Mutation steps on a minibinder for a Paracoccus BLUF domain-containing protein

Target sequence: MECAFLLYKSRTGVQPRSAECSDILASARRRNEELHLSGYLHLEDGQFYQWLEGPEAALNQVAALIEADPRHYDMTYLWRGTQPQRMFGDWHMGFGSADPGTLFDWVVRSGVTVGDVAGFARGLLGFMLAGARQQQG

Starting binder sequence: DKIEELYRLMSKREKKIVEEIEEDIENYDGDLDFDTVLEILYEHRRKKGYGVFAAYYVFQQMKYYIELKQ

Modelled complex:
């Protein structure tokens, strides 16, 4: 099993259209390219949600950098593990933000019926994958 | 249980917001239904800007909130 992954949530004061957000994305994309990582970052209602995947050692190195980053706080891992192959292919970091909140609407309208963390995490991954596909096109 | 796992993974800020929503639900002066709980949830989101994970928790508890008020 060659592909590790993590999914986390955190709080941030960073705004989606800010220079600070652009800097975070540019930095993440360069780092992920160098380390063969891929993922998706979603920013909504002052919260980051991020999927990150790739070689385990590289993923652990970047996770430590994310944990230490002062641009967010209250970081909580929702899902971690390994998988046979990447979900986000060669995307070094997809990005989505919603105004008004599209992930919020997914929670209250999409009919996610499993009331546990795994249900939220799988739904969130599906939401991110749909967002990434639209950015390709 | 699964609901307690969701609650445990909420930040202190998210837990405080959920408590405020639950208080508004409890103090609602009228018949409580699905649409009313959603309206309370949207109002708190608009005013406070809380995270989607807290909204997920409230949504999973909706049936319980409505039954408690009946």

All structures here are computed, and so is every gain, loss or tie in binding; nothing is measured.

Step 1. Y56D/F59Y. Binder Y56 packs on target V107 and F120 and hydrogen-bonds to the target backbone at V114 and D116; binder F59 rests on target V108. The predicted result is a large loss relative to the parent, the best design so far. No reliable complex emerges. Aspartate probably suits the nonpolar site poorly, although F59Y may contribute.

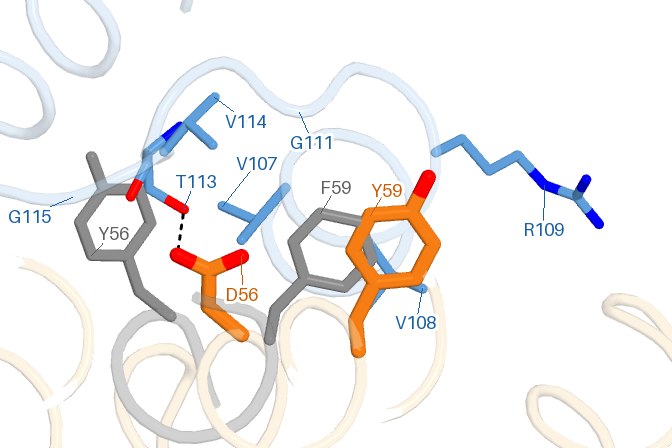
Y56D/F59Y near target V107, V108 and V114, with old side chains gray, new ones orange and target residues blue. Here and below, any dashes link polar atoms that lie close in one sampled model; the discussion ignores those that don't recur across predictions.

Step 2. S11D. Binder S11, in a loop, lies against target D74. The mutation is expected to strengthen the complex. D11 forms a salt bridge with target R11, which apparently outweighs the like charge of nearby target D74. This variant becomes the parent.

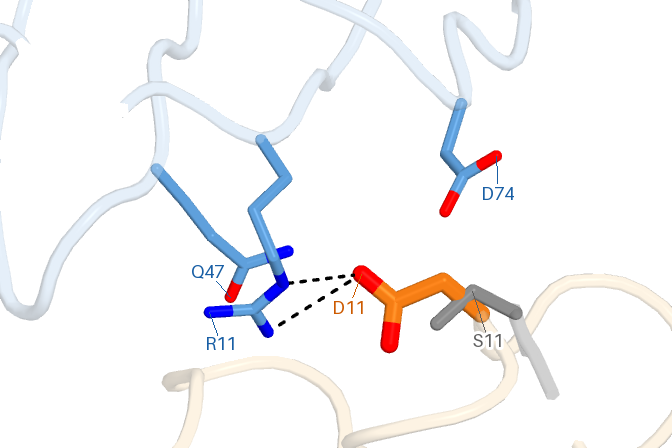
S11D with target R11, Q47 and D74.

Step 3. L6A/R13K/M62A. Binder L6 packs on target D116 and V117, binder R13 lies against the like-charged target R11, and binder M62 has no lasting contact. Predicted binding is much lower, and the binder's placement is uncertain. Trimming L6 and M62 could cost interface and internal packing, respectively, but the effects cannot be separated.

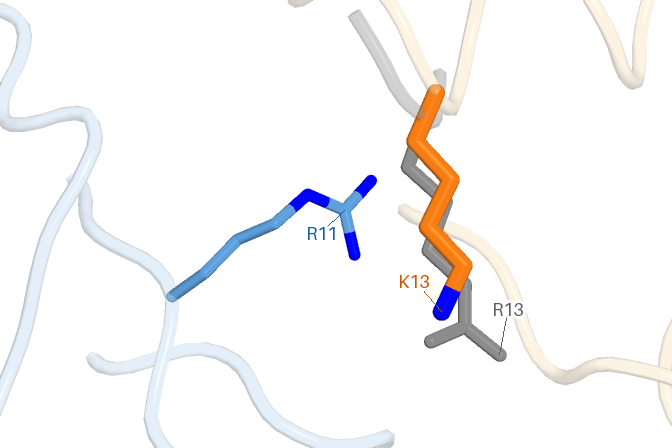
R13K beside target R11.

Step 4. F53E. Binder F53, in helix 4, packs on target K9 and F120. The variant is predicted to be a far weaker binder than the parent, with no dependable binding mode. Even with a lysine nearby, a carboxylate seems a poor substitute for the ring's nonpolar surface.

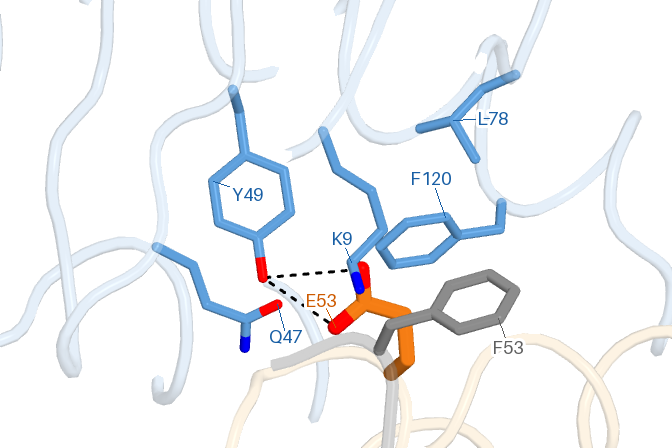
F53E among target K9, Y49, L78 and F120.

Step 5. F53N/F59Y. Binder F53 contacts target K9 and F120, and binder F59 contacts target V107 and V108. The computed result is a large loss, without a convincing complex. Position 53 may reject neutral polar groups too, though F59Y clouds that reading.

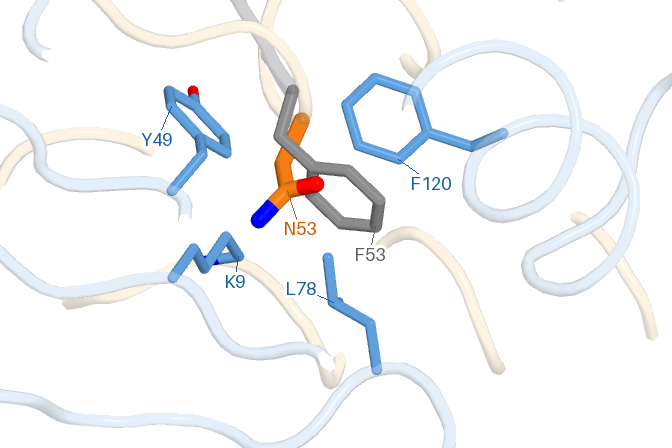
F53N laid onto the parent's pose, near target K9, L78 and F120.

Step 6. L9W/G49A/Y50R. Binder L9 packs on target T76 and V117 and makes a backbone hydrogen bond to target K9. In a binder loop, G49 grazes target D45 and Y50 packs on target F104. The mutations are expected to weaken the complex. W9 extends to target Y77 and L78, and binder Y42 gains a hydrogen bond to target R109. R50 trades the F104 contact for a backbone hydrogen bond to target R11, an exchange that may outweigh those additions.

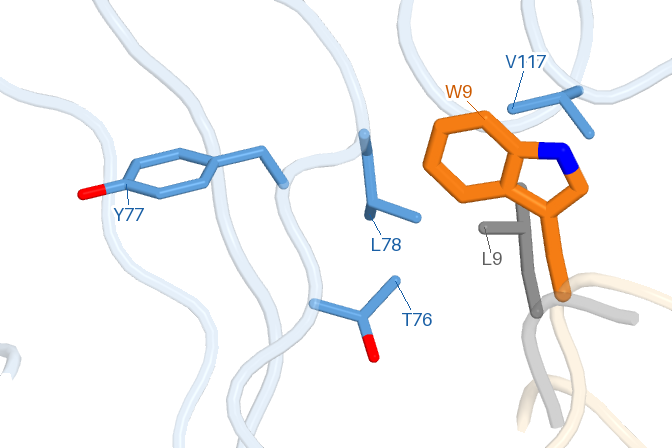
L9W against target T76, Y77, L78 and V117.

Step 7. E14R/V52I/Q60R. Binder E14 forms a salt bridge with target K9 and a hydrogen bond to target Q47. Binder V52 sits among target E44, L103, F104, V107 and F120, and binder Q60 touches target G115. Modelled binding is much lower, and no clear arrangement is found. Repulsion from target K9 and crowding at binder position 52 are both plausible.

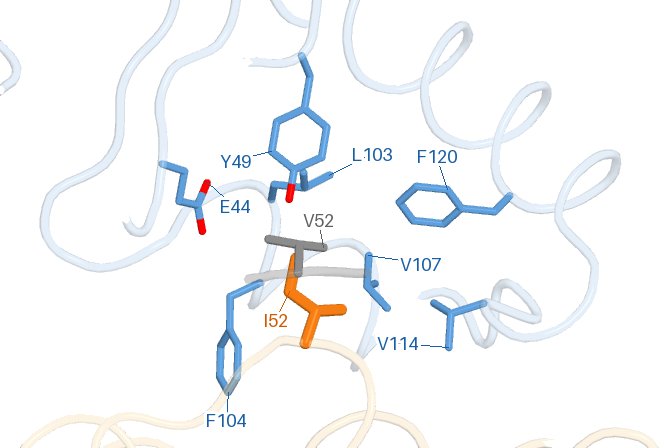
V52I among target L103, F104, V107 and F120.

Step 8. R45I/Y50H. Binder R45 forms salt bridges with target E44 and D45, and both it and binder Y50 pack on target F104. The variant is a weaker binder in the prediction. I45 packs on target P100 and F104, while H50 leaves F104 and hydrogen-bonds to target R11 and D45. Binder L9 loses its backbone bond to target K9. As in step 6, a weaker result accompanies position 50 leaving F104, but the lost salt bridges could also matter.

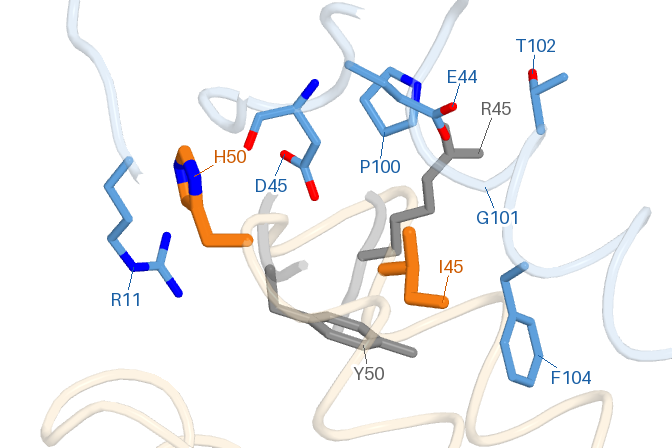
R45I/Y50H near target R11, E44, D45 and F104.

Step 9. G51A/Y56K. Binder G51 skims target R11, D45, Q47 and Y49; binder Y56 packs on target V107 and F120 and bonds to the target backbone. The predicted result is a large loss, with no trustworthy placement. Lysine likely cannot replace the ring and hydroxyl, and the added methyl may crowd the binder's loop.

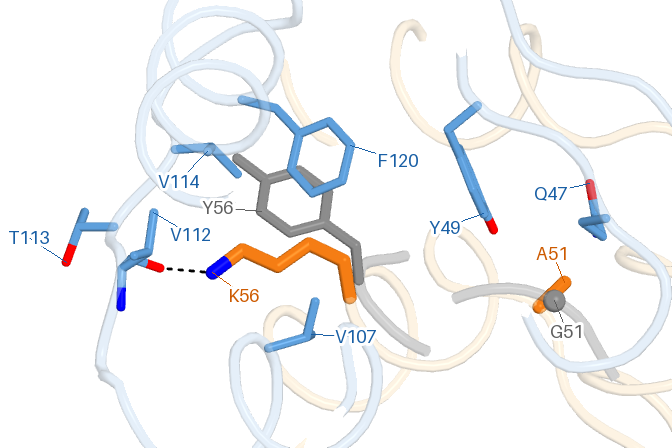
Y56K/G51A near target Q47, Y49, V107 and F120.

Step 10. E14D/V52E. Binder E14 pairs with target K9 and Q47, and binder V52 occupies the patch around target L103 and F104. The pair is expected to weaken the complex greatly, and the binding mode is unresolved. Burying an acid among nonpolar residues, near target E44, is the likelier cause.

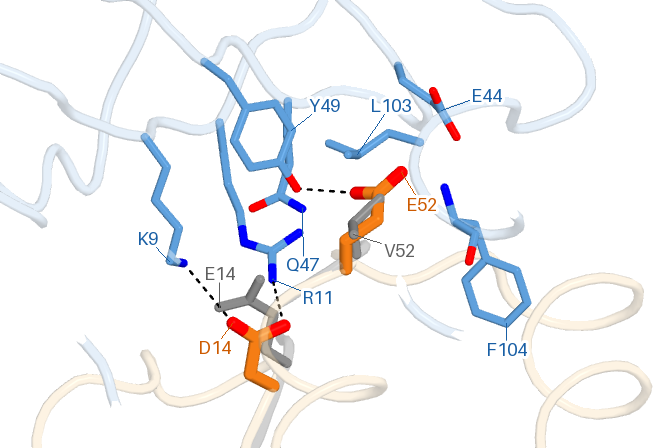
V52E/E14D near target K9, E44, Q47 and L103.

Step 11. R45H/V52A/L68E. Binder R45 pairs with target E44 and D45, binder V52 packs around target L103 and F104, and binder L68 makes no persistent contact. Predicted binding is higher. H45 hydrogen-bonds to target D45 and stays on F104, so the salt bridges appear dispensable. A52 packs on target L103 and V107, with a backbone hydrogen bond to target Y49; E68 stays clear of the target. A smaller residue at 52 may let the helix seat better, but none of these mutations is isolated. All three enter the parent.

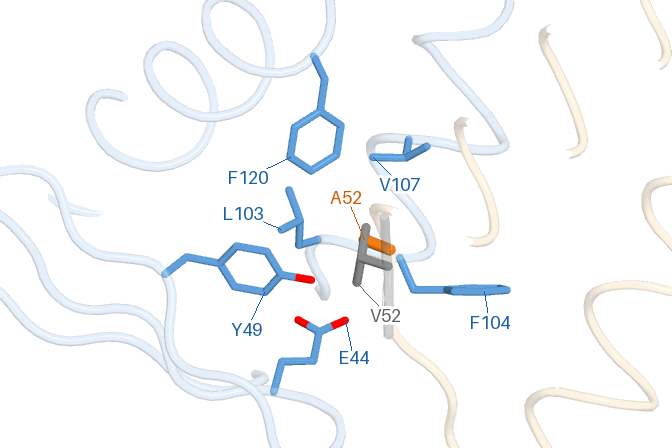
V52A among target Y49, L103, F104 and V107.

Step 12. K2H/F53E/Y56W. Binder K2 forms a salt bridge with target D116. Binder F53 packs on target K9, L78 and F120, and binder Y56 on target V107, G115 and F120. The variant is computed to bind far more weakly, with no settled position. F53E could suffice, given step 4, so little is learned about the others.

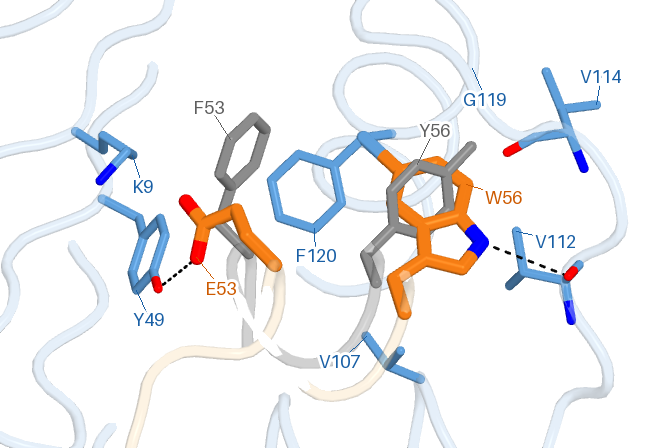
Y56W/F53E near target K9, Y49, V107 and F120.

Step 13. F34W. Binder F34, in helix 3, has no sustained target contact. The predicted result is parity with the parent, and W34 likewise stays off the target, which probably explains the tie. Binder K63 gains a hydrogen bond to the backbone of target V112, while binder L38 leaves target V108. The parent stays.

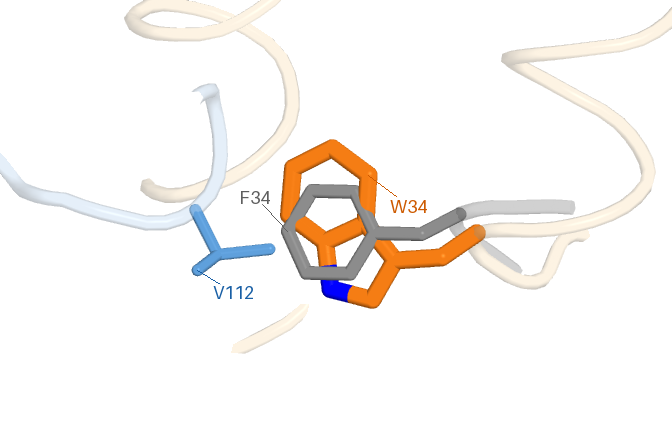
F34W with target V112.

Step 14. Y42R/A55V. Binder Y42 packs on target F104 and V108 and hydrogen-bonds to target D105 and R109; binder A55 touches target F104. The complex is expected to be about as strong as before. R42 forms a salt bridge with target D105, and V55 packs on target F104 and V107, perhaps offsetting the lost ring. Neither is kept.

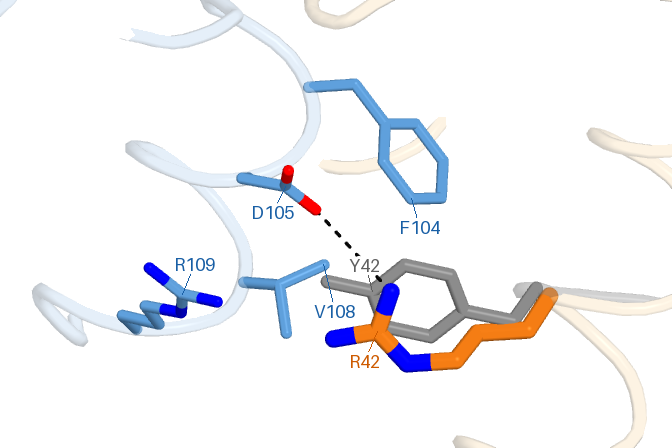
Y42R beside target F104, D105, V108 and R109.

Step 15. E14N. Binder E14 holds its salt bridge to target K9 and hydrogen bond to target Q47. Predicted binding is steady. N14 only brushes target R11 and Q47, and binder D11 now packs on target R11. The K9 salt bridge thus seems optional, which points further toward V52E in step 10. The parent retains E14.

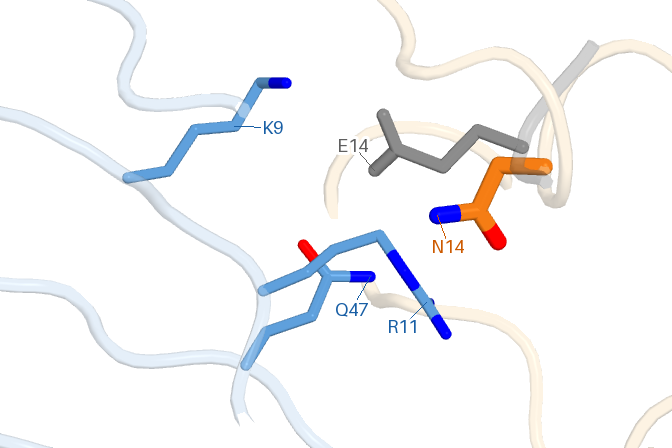
E14N near target K9, R11 and Q47.

Step 16. R13A/E14R/K63H. Binder R13 lies on target R11, binder E14 pairs with target K9 and Q47, and binder K63 grazes target T113 and V114. The variant is modelled as a far weaker binder, with no credible complex. E14R recurs from step 7, suggesting that this basic patch accepts a neutral residue but resists a positive one; neither step isolates it.

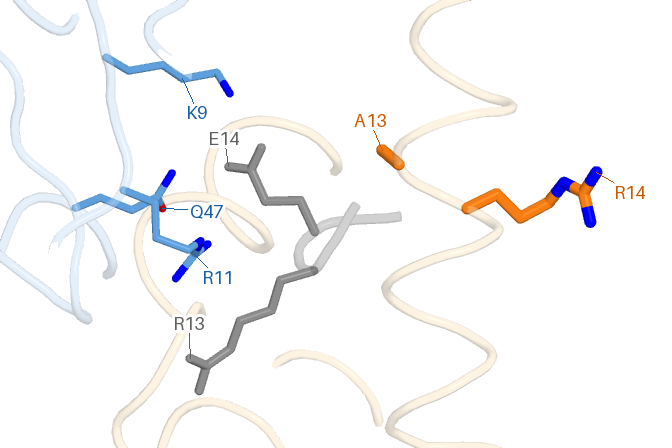
E14R/R13A laid onto the parent's pose, near target K9, R11 and Q47.

Step 17. E5W/H45F/A55F. Binder E5 packs on target V117, binder H45 contacts target D45 and F104, and binder A55 touches F104. The computed result is a large loss, leaving the binder's position in doubt. The bulky rings may overfill the interface, especially at 55, where the smaller valine is accommodated.

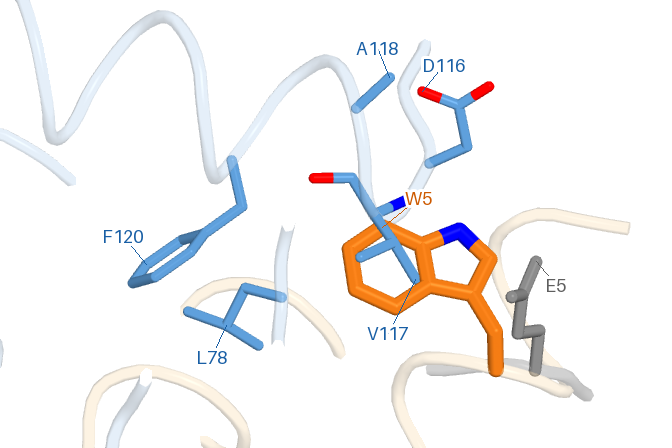
E5W laid onto the parent's pose, near target L78, D116 and V117.

Step 18. L38K/Y50V. Binder L38 packs on target V108, and binder Y50 on target F104. The mutations are expected to strengthen the complex. K38 and V50 preserve those contacts, binder A52 gains target F120, and binder H45 lets go of target D45. Compact valine may allow closer seating while still covering F104, unlike arginine or histidine, but K38 could share the credit. Both carry forward.

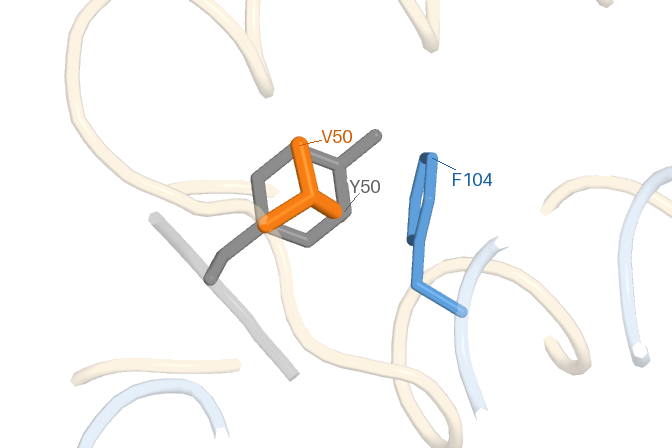
Y50V against target F104.

Step 19. L9A/L41I/F59I. Binder L9 packs on target T76 and V117, binder L41 lightly meets target F104, and binder F59 rests on target V108. Predicted binding is about the same. A9 loses its packing but keeps the backbone bond to target K9, I41 packs on F104, and I59 stays on V108. New hydrogen bonds from binder K38 and Q60 to the target backbone at V108 and V112 may compensate. The parent stays.

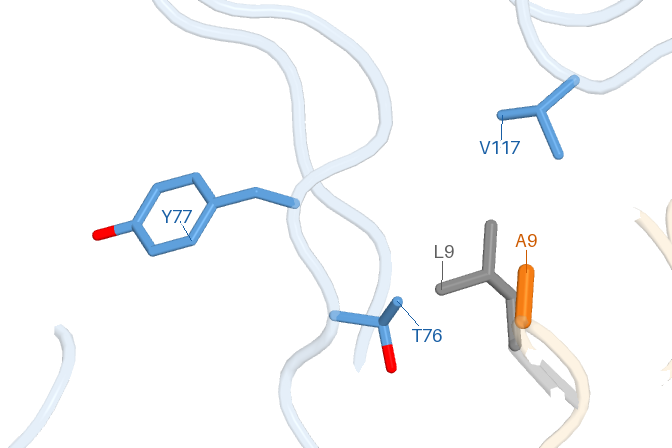
L9A near target T76, Y77 and V117.

The best design is the step 18 variant, carrying S11D/L38K/R45H/Y50V/V52A/L68E. Its interface is modelled with confidence, and it is predicted to bind far better than the start.

Final binder sequence: DKIEELYRLMDKREKKIVEEIEEDIENYDGDLDFDTVKEILYEHHRKKGVGAFAAYYVFQQMKYYIEEKQ

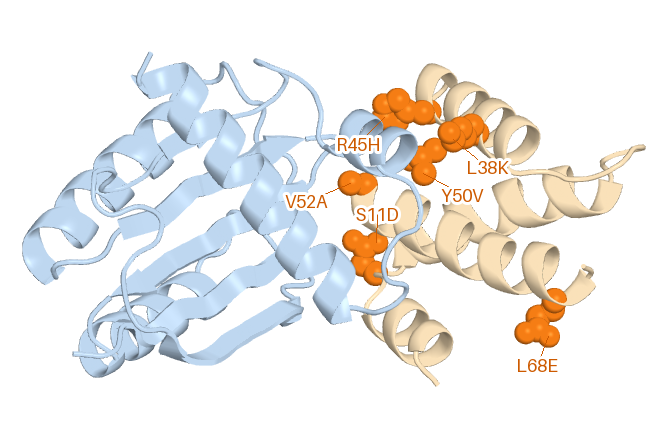
The final complex, with the target pale blue, the binder pale orange and side chains that differ from the start as orange spheres.

The predictions favor nonpolar coverage of target L103, F104, V107, V108 and F120, chiefly from binder helix 4 and the preceding loop. On the binder, phenylalanine at 53 has the most direct support. Tyrosine at 56 combines packing with hydrogen bonds to the target backbone, and alanine at 52 and valine at 50 suit the surface around target L103 and F104, though all this evidence comes from combined mutations. At the polar edge, an acid at binder position 11 facing target R11 is favored. Binder position 14 can be acidic or neutral, and positions 9, 42 and 59 allow some variation.

The predictions most clearly disfavor an acid at binder position 53. Less certainly, they argue against charge at binder positions 52 and 56, arginine at 14, tyrosine at 59, a large ring at 55, and residues at 50 that give up contact with target F104.